# Reading a Minibinder Interface on an NAD(P)H-Dependent Oxidoreductase

The target is an NAD(P)H-dependent oxidoreductase from a Deltaproteobacteria bacterium.

Target sequence: MIVLALCGSVREPSSTRLAMNTALEAAQAAGAEVRWPSQALSTLPFCDGRRGDYGEAVTTFRAEVASANAILIGSPEYHGAFSGVLKNALDLLEEDALRNKLVAVVATAKGDAGAMNTLNHLRHVVRWMNAWVLPAQVSIPRASERAASGEFDAELTKELAVLGQELVRYGRLLANPSA

Starting binder sequence: HRRRFGGRSAREVIEELIRRARAAADDDDDDDAAALAEFLESIDVDEIDEEEFNRMSPDAFAAYLRFKALELGFDKARFRRKLEQGREWLRSMN

Modelled complex:
């Protein structure tokens, strides 16, 4: 079973990437094949509304999405929503790209309020694209501060691990409904 | 003040880790040290933000490298143990 990561943060390192990798480590331990896109999402061309060919980078990206059974999407909260880099990547996908896939979402925020708006916007977009969306999600307030040691505290790490484990468990059920 | 890792850039730190891993692989005929070197050589150091790197302790950078190994497909159990050796090398550069 293949889990693809889509991260809306361009910076490296980042607290969003740490959150995603924490969940993905647990998904891998649960038996998933974890993949990241071969090219940074920030290198993709802007979607201009036309259908079809945007060049080789987009062709490769679309194939990577098509190959995945489940997708973990993570983003920092920028101006109350997920990042423009992530929205552009999603806009470049074709209409049925997420149909029959399971999506989980995680979001990071600088402030104490967390990133619930970003999670709600992510759920709206991926549901519009016909994805199944895992009920579990993680909103991470003060994410950069909490990531400063290179690892999150034990409680948050466990919450992210549960997200990764559930993504694999239910992604397998969706991919093999007769079991 | 930027005195972490003896003032080395992220590139210089990773190059020193590669040198130590290759030396360990040659001296001890250690396949796991060779695998660590291969992983470190695959990192695109130009993608590492130097300002973020300069804020990192040796332990924080070791954690970053552990997760980078997952991202690049090097996540094997024995490889994790060799990253512990790399963490001690990072501390020695600080």
């Amino acid at each position: 079973m293949i889990v693809l990561a889509l991260c809306g943060s361009v910076r490296e390192p980042s607290s969003t990437r740490l959150a995603m990798n924490t969940a993905l480590e647990a998904a891998q331990a649960a038996g998933a094949e974890v993949r990241w896109p071969s090219q940074a999402l920030s290198t993709l061309p802007f979607c201009d509304g036309r259908r079809g060919d945007y060049g080789e980078a987009v062709t490769t990206f679309r194939a990577e999405v098509a190959s995945a059974n489940a997708i973990l999407i993570g983003s920092p909260e920028y101006h109350g929503a997920f990042s423009g880099v992530l929205k552009n990547a999603l806009d470049l996908l074709e209409e049925d790209a997420l149909r029959n896939k399971l999506v989980a979402v995680v979001a990071t925020a600088k402030g104490d309020a967390g990133a619930m708006n970003t999670l709600n916007h992510l759920r709206h977009v991926v549901r519009w694209m016909n994805a199944w969306v895992l009920p579990a999600q993680v909103s991470i307030p003060r994410a950069s501060e909490r990531a400063a040691s290179g690892e999150f505290d034990a409680e948050l790490t466990k919450e992210l691990a549960v997200l990764g484990q559930e993504l694999v468990r239910y992604g397998r059920l969706l991919a093999n409904p007769s079991a | 003040h930027r005195r972490r890792f003896g003032g080395r850039s992220a590139r210089e730190v990773i190059e020193e880790l590669i040198r130590r891993a290759r030396a360990a692989a040659d001296d001890d005929d250690d396949d796991d040290a060779a695998a660590l070197a291969e992983f470190l050589e695959s990192i695109d150091v130009d993608e590492i933000d130097e300002e973020e790197f300069n804020r990192m302790s040796p332990d924080a950078f070791a954690a970053y490298l552990r997760f980078k190994a997952l991202e690049l497909g090097f996540d094997k159990a024995r490889f994790r143990r060799k990253l512990e050796q790399g963490r001690e090398w990072l501390r020695s550069m600080n």

Every structure and every outcome below is computed; none has been measured in a laboratory.

## The middle of helix 4

Give a verdict on F67->Q: is predicted binding tighter, looser, or the same? Binder residue F67 sits on helix 4, where its aromatic ring packs against L18, N21 and T22 of the target. The substitution trades that ring for a polar amide side chain.

Result: Looser, by a wide margin, in the prediction. The mutant no longer settles into a reliable modelled position, so there are no new contacts to read. A plausible reason is that a polar side chain gives up the nonpolar packing that F67 supplies. The parent sequence keeps F67.

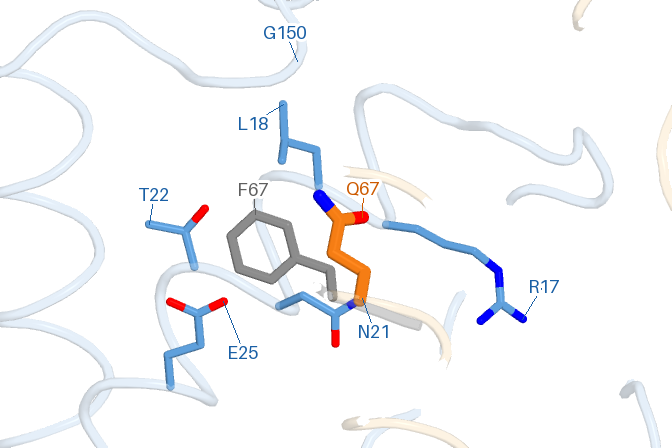
F67->Q in close-up, with the old side chain in gray, the new one in orange, and target residues including L18, N21 and T22 in blue. In every panel, a dashed line is a polar contact in that particular model; only those that persist from model to model count as bonds in the text.

What does L70->F do to the binder's predicted affinity for the target? L70 is one turn further along helix 4, packing on target residues L24 and E25. The substitution keeps the side chain nonpolar but makes it larger and aromatic.

Result: It raises it, and the predicted gain is large. F70 still packs on L24 and E25 and now also reaches N21 and Q28 of the target. The broader contact probably helps, even though Y64 loses its packing on target E12 and R66 its salt bridge with target E151. F70 joins the parent sequence.

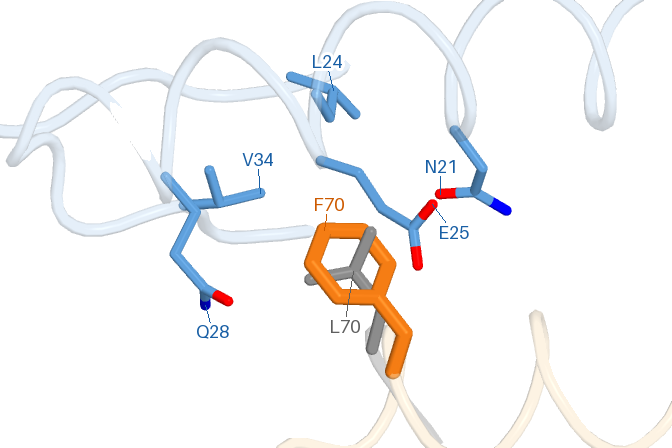
L70->F in close-up, with target residues N21, L24, E25, Q28 and V34.

How would you describe the impact of E71->M on predicted binding? E71, also on helix 4, forms a salt bridge with target R17, hydrogen-bonds to target N21 and packs on target W36. It also sits near target E12, a like charge. Methionine is of similar length but carries no charge.

Result: Negative, most likely, and strongly so. The mutant has no dependable modelled placement on the target. The likely cost is the lost charge, since M71 cannot pair with R17. The parent sequence keeps E71.

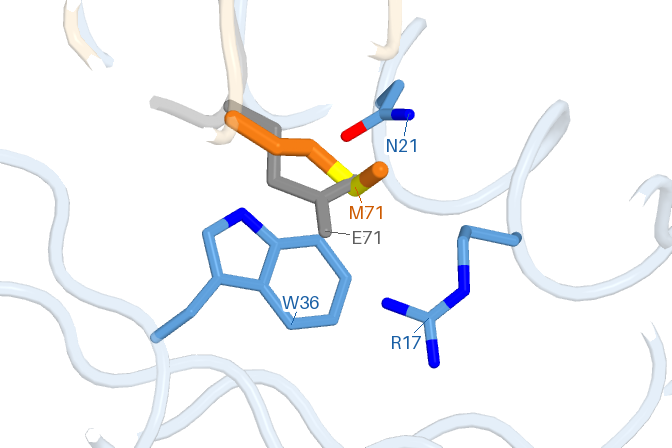
E71->M in close-up, with target residues R17, N21 and W36.

## Helix 3 and its neighbor, helix 4

Could E52->L give the binder a tighter predicted hold on the target? E52 lies on helix 3 of the binder, where it makes a salt bridge with target R11. Leucine is nonpolar and cannot form one.

Result: No, a much looser hold is predicted. The modelled binder moves to a different place on the target, where L52 makes only slight contact with N100, W132 and P177. Losing the charge that pairs with R11 may contribute, but with the whole pose changed, the contacts cannot prove it. E52 stays in the parent sequence.

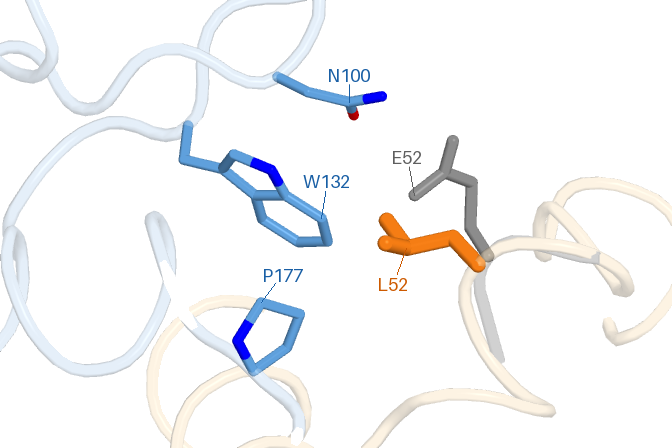
E52->L in close-up, with the old binder laid onto the new pose and target residues N100, W132 and P177 shown.

What happens to predicted binding in the E71->D variant? The parent's E71 still bridges to target R17, hydrogen-bonds to target N21 and packs on target W36, with target E12 nearby as a like charge. Aspartate keeps the negative charge on a shorter side chain.

Result: It likely goes down, and by a large amount. Once more the model finds no trustworthy placement. Because the charge is preserved, the shorter reach is the natural suspect: D71 may be unable to serve R17, N21 and W36 together. The parent sequence is unchanged.

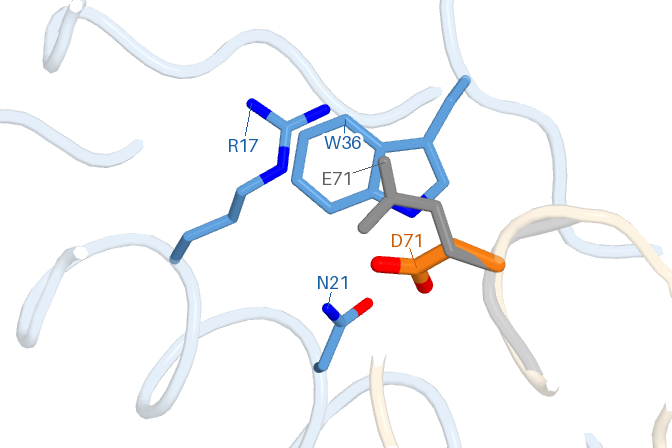
E71->D in close-up, with the variant laid onto the earlier design's pose and target residues R17, N21 and W36 shown.

Give a verdict on A63->N: is predicted binding tighter, looser, or the same? A63 is on helix 4, its small side chain packing on target G150. Asparagine is somewhat larger and can hydrogen-bond.

Result: Tighter, by a plain margin, in the prediction. The N63 side chain hydrogen-bonds to the backbone of target S149 while still packing on G150. That added polar contact likely accounts for the gain, and it comes despite the loss of the salt bridge between E52 and target R11. N63 is carried forward in the parent sequence.

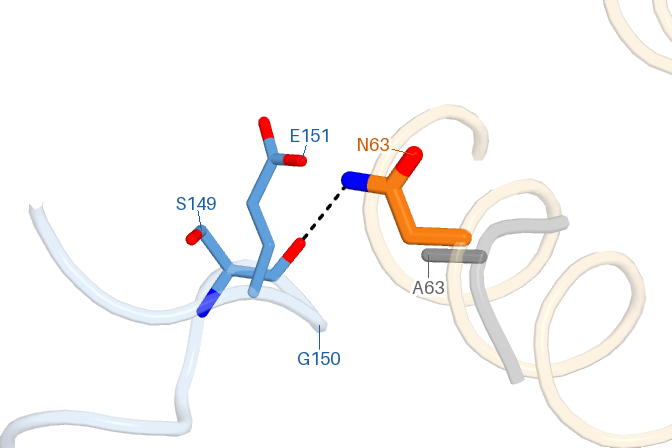
A63->N in close-up, with target residues S149, G150 and E151.

## The loop before helix 3, and helix 4 again

What does E47->R do to the binder's predicted affinity for the target? E47 is in the loop leading to helix 3, and its negative charge lies close to target E12, which is also negative. The substitution reverses the binder's charge.

Result: It raises it, plainly though not dramatically. R47 makes a backbone-to-backbone hydrogen bond with E12, and Y64 packs on E12 again. Removing a like-charge clash is the likely benefit, since a positive side chain suits an acidic neighbor better. R47 enters the parent sequence.

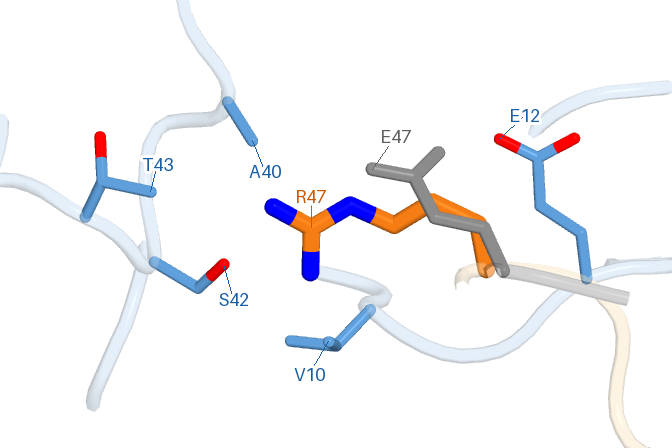
E47->R in close-up, with target residues V10, E12, A40, S42 and T43.

How would you describe the impact of E71->I on predicted binding? In the current parent, E71 packs on target R17 and W36, bridges to R17 and hydrogen-bonds to target N21, still with E12 as a like-charged neighbor. Isoleucine is nonpolar and branched.

Result: Negative, most likely, with a large drop. I71 does pack on N21 and W36, but the salt bridge and hydrogen bond are gone. R47 also loses its backbone hydrogen bond with E12. Packing alone apparently does not replace the charged, polar contacts of E71, which stays in the parent sequence.

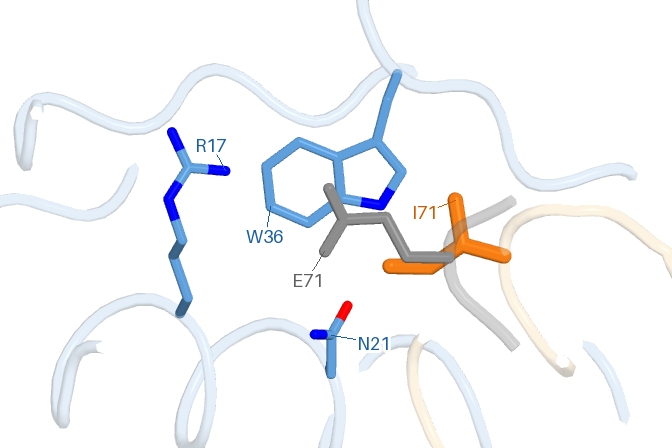
E71->I in close-up, with target residues R17, N21 and W36.

Could F70->Y give the binder a tighter predicted hold on the target? F70 packs on target N21, L24, E25 and Q28. Tyrosine keeps the aromatic ring and adds a polar hydroxyl group.

Result: No, a far looser hold is predicted. Y70 gains a hydrogen bond to the backbone of target L24 and packs on L24, Q28 and V34, but it no longer packs on N21 or E25. The added polar group may suit this largely packed spot poorly, and the new hydrogen bond does not make up for it. The parent sequence keeps F70.

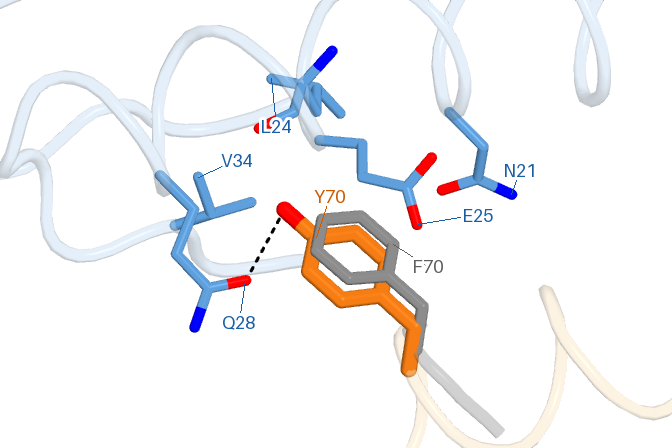
F70->Y in close-up, with target residues N21, L24, E25, Q28 and V34.

What happens to predicted binding in the A60->Y variant? A60 is near the start of helix 4 and packs on target S149. Tyrosine puts a much bulkier side chain in the same place.

Result: It likely goes down, by a plain margin. Y60 touches more of the target, packing on P13, A148, S149 and G150, while the D75 hydrogen bond to target Q28 disappears. The contact list does not explain the loss; crowding by the large side chain is one possibility. A60 remains in the parent sequence.

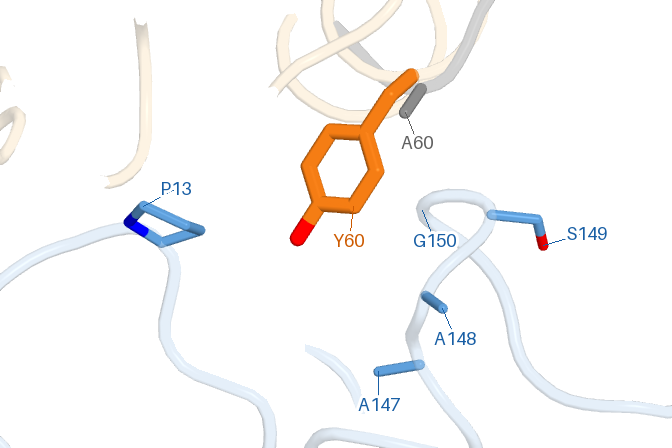
A60->Y in close-up, with target residues P13, A147, A148, S149 and G150.

Give a verdict on F67->E: is predicted binding tighter, looser, or the same? In the current parent, F67 packs on target L18, N21 and E25. Glutamate replaces the ring with a negative charge.

Result: Looser, by a plain margin, in the prediction. E67 packs only on L18. Elsewhere, K76 gains a salt bridge with target E25 and N63 packs on target E151, but D75 loses its hydrogen bond to target Q28. A charged side chain is probably a poor substitute for nonpolar packing here. The parent sequence does not change.

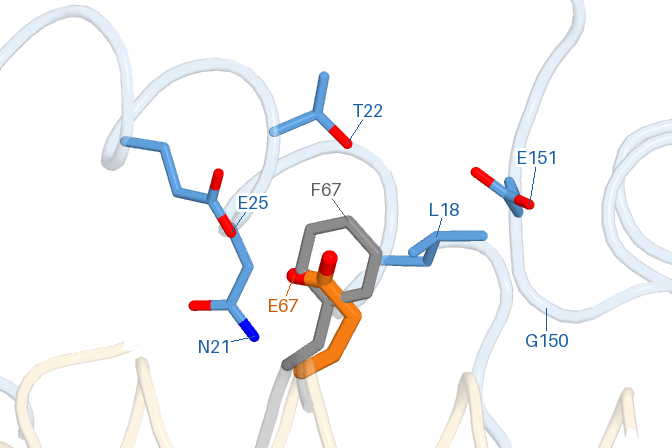
F67->E in close-up, with target residues L18, N21, T22, E25, G150 and E151.

## The loops and helix 4 revisited

What does R47->K do to the binder's predicted affinity for the target? R47 makes its backbone-to-backbone hydrogen bond with target E12. Lysine is also positively charged.

Result: Nothing meaningful; predicted affinity holds steady. K47 keeps the same backbone hydrogen bond. The shared positive charge likely makes the two interchangeable near E12, and R47 stays in the parent sequence.

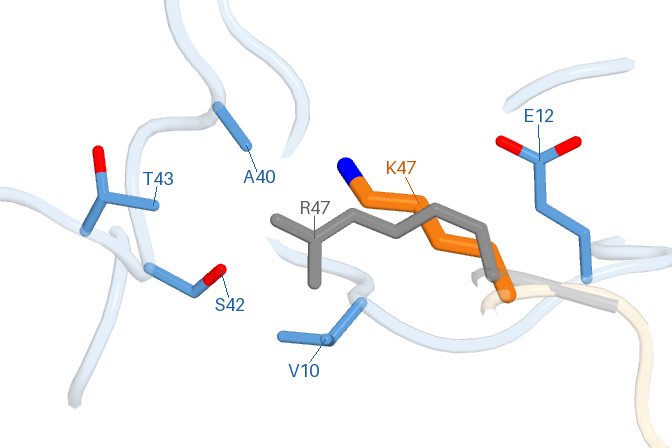
R47->K in close-up, with target residues V10, E12, A40, S42 and T43.

How would you describe the impact of F67->V on predicted binding? F67 packs on target L18, N21 and E25. Valine is smaller and not aromatic, but it is still nonpolar.

Result: Negligible, most likely. V67 keeps its packing on L18 and N21 and gives up E25. Nonpolar character seems to matter more here than an aromatic ring. The parent sequence retains F67.

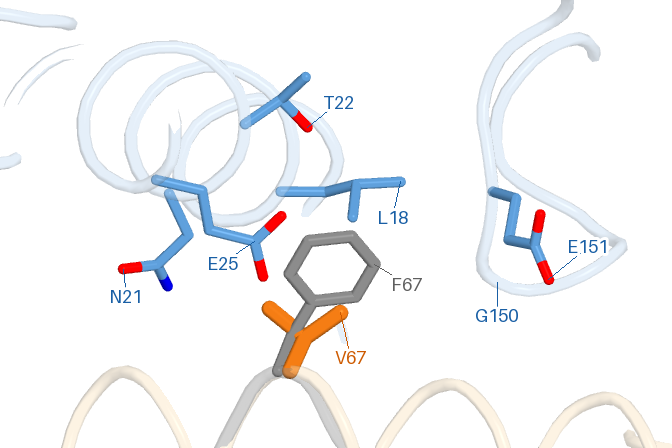
F67->V in close-up, with target residues L18, N21, T22, E25, G150 and E151.

Could M56->V give the binder a tighter predicted hold on the target? M56 is in the loop between helices 3 and 4 and packs on target P13. Valine is nonpolar too, but shorter.

Result: No, the predicted hold stays similar. V56 has no lasting contact with the target, probably because it is shorter. E52 also stops packing on P13, and D75 loses its hydrogen bond to target Q28. The contacts do not explain why these losses cost so little. M56 stays.

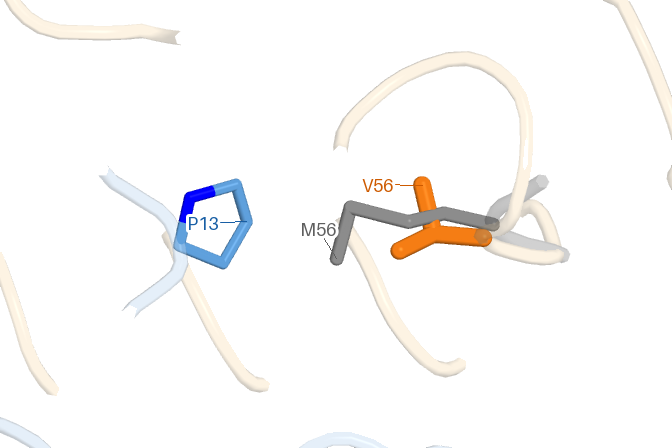
M56->V in close-up, with target residue P13.

What happens to predicted binding in the F70->N variant? F70 packs on target N21, L24, E25 and Q28. Asparagine is small and polar.

Result: It likely goes down, and steeply. N70 keeps only a faint contact with E25. N63 picks up packing on target E151, while D75 loses its hydrogen bond to Q28. The loss of a large nonpolar surface is the likely cause. The parent sequence again keeps F70.

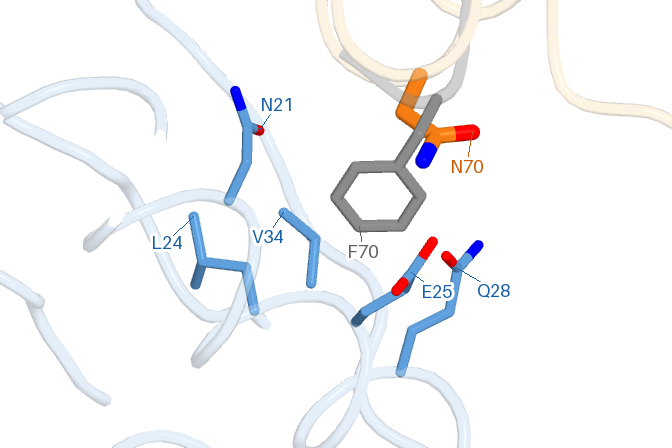
F70->N in close-up, with target residues N21, L24, E25, Q28 and V34.

## The whole interface

The best design overall is the starting sequence with E47->R + A63->N + L70->F, and it is predicted to bind far better than the start.

Final binder sequence: HRRRFGGRSAREVIEELIRRARAAADDDDDDDAAALAEFLESIDVDRIDEEEFNRMSPDAFANYLRFKAFELGFDKARFRRKLEQGREWLRSMN

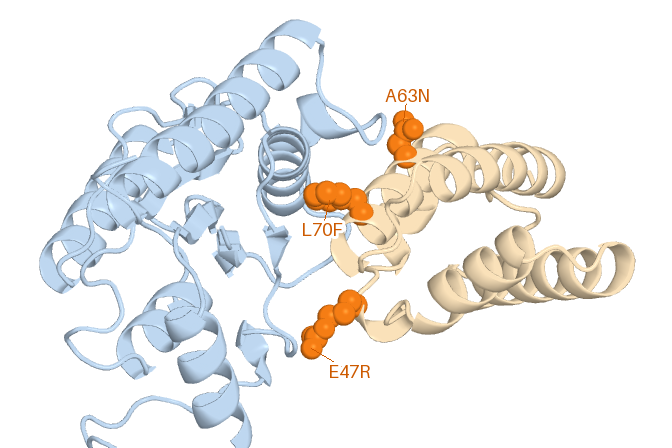
The whole final complex, with the target in pale blue, the binder in pale orange, and the side chains that differ from the start as orange spheres.

## What this target wants from a binder

The predictions favor a binder whose helix 4 carries most of the interface. Position 70 calls for a large, purely nonpolar aromatic side chain against target N21, L24, E25 and Q28: phenylalanine is favored over leucine, tyrosine and asparagine. Position 67 wants a nonpolar side chain, with phenylalanine and valine about equal; glutamine and glutamate are best avoided.

Position 71 needs glutamate's charge and length together, facing target R17, N21 and W36. Aspartate, methionine and isoleucine all fare much worse. At position 63, asparagine is favored over alanine, probably for its hydrogen bond to the backbone of S149. Position 60 favors small alanine over bulky tyrosine.

In the loop before helix 3, position 47 favors a positive charge near target E12, and arginine or lysine will do. On helix 3, glutamate at 52 is favored over leucine, though the shifted pose leaves the reason uncertain. Position 56 tolerates either methionine or valine.

More contacts do not guarantee a better prediction, as A60->Y shows. What matters is whether the side chain's charge, size and polarity suit its place.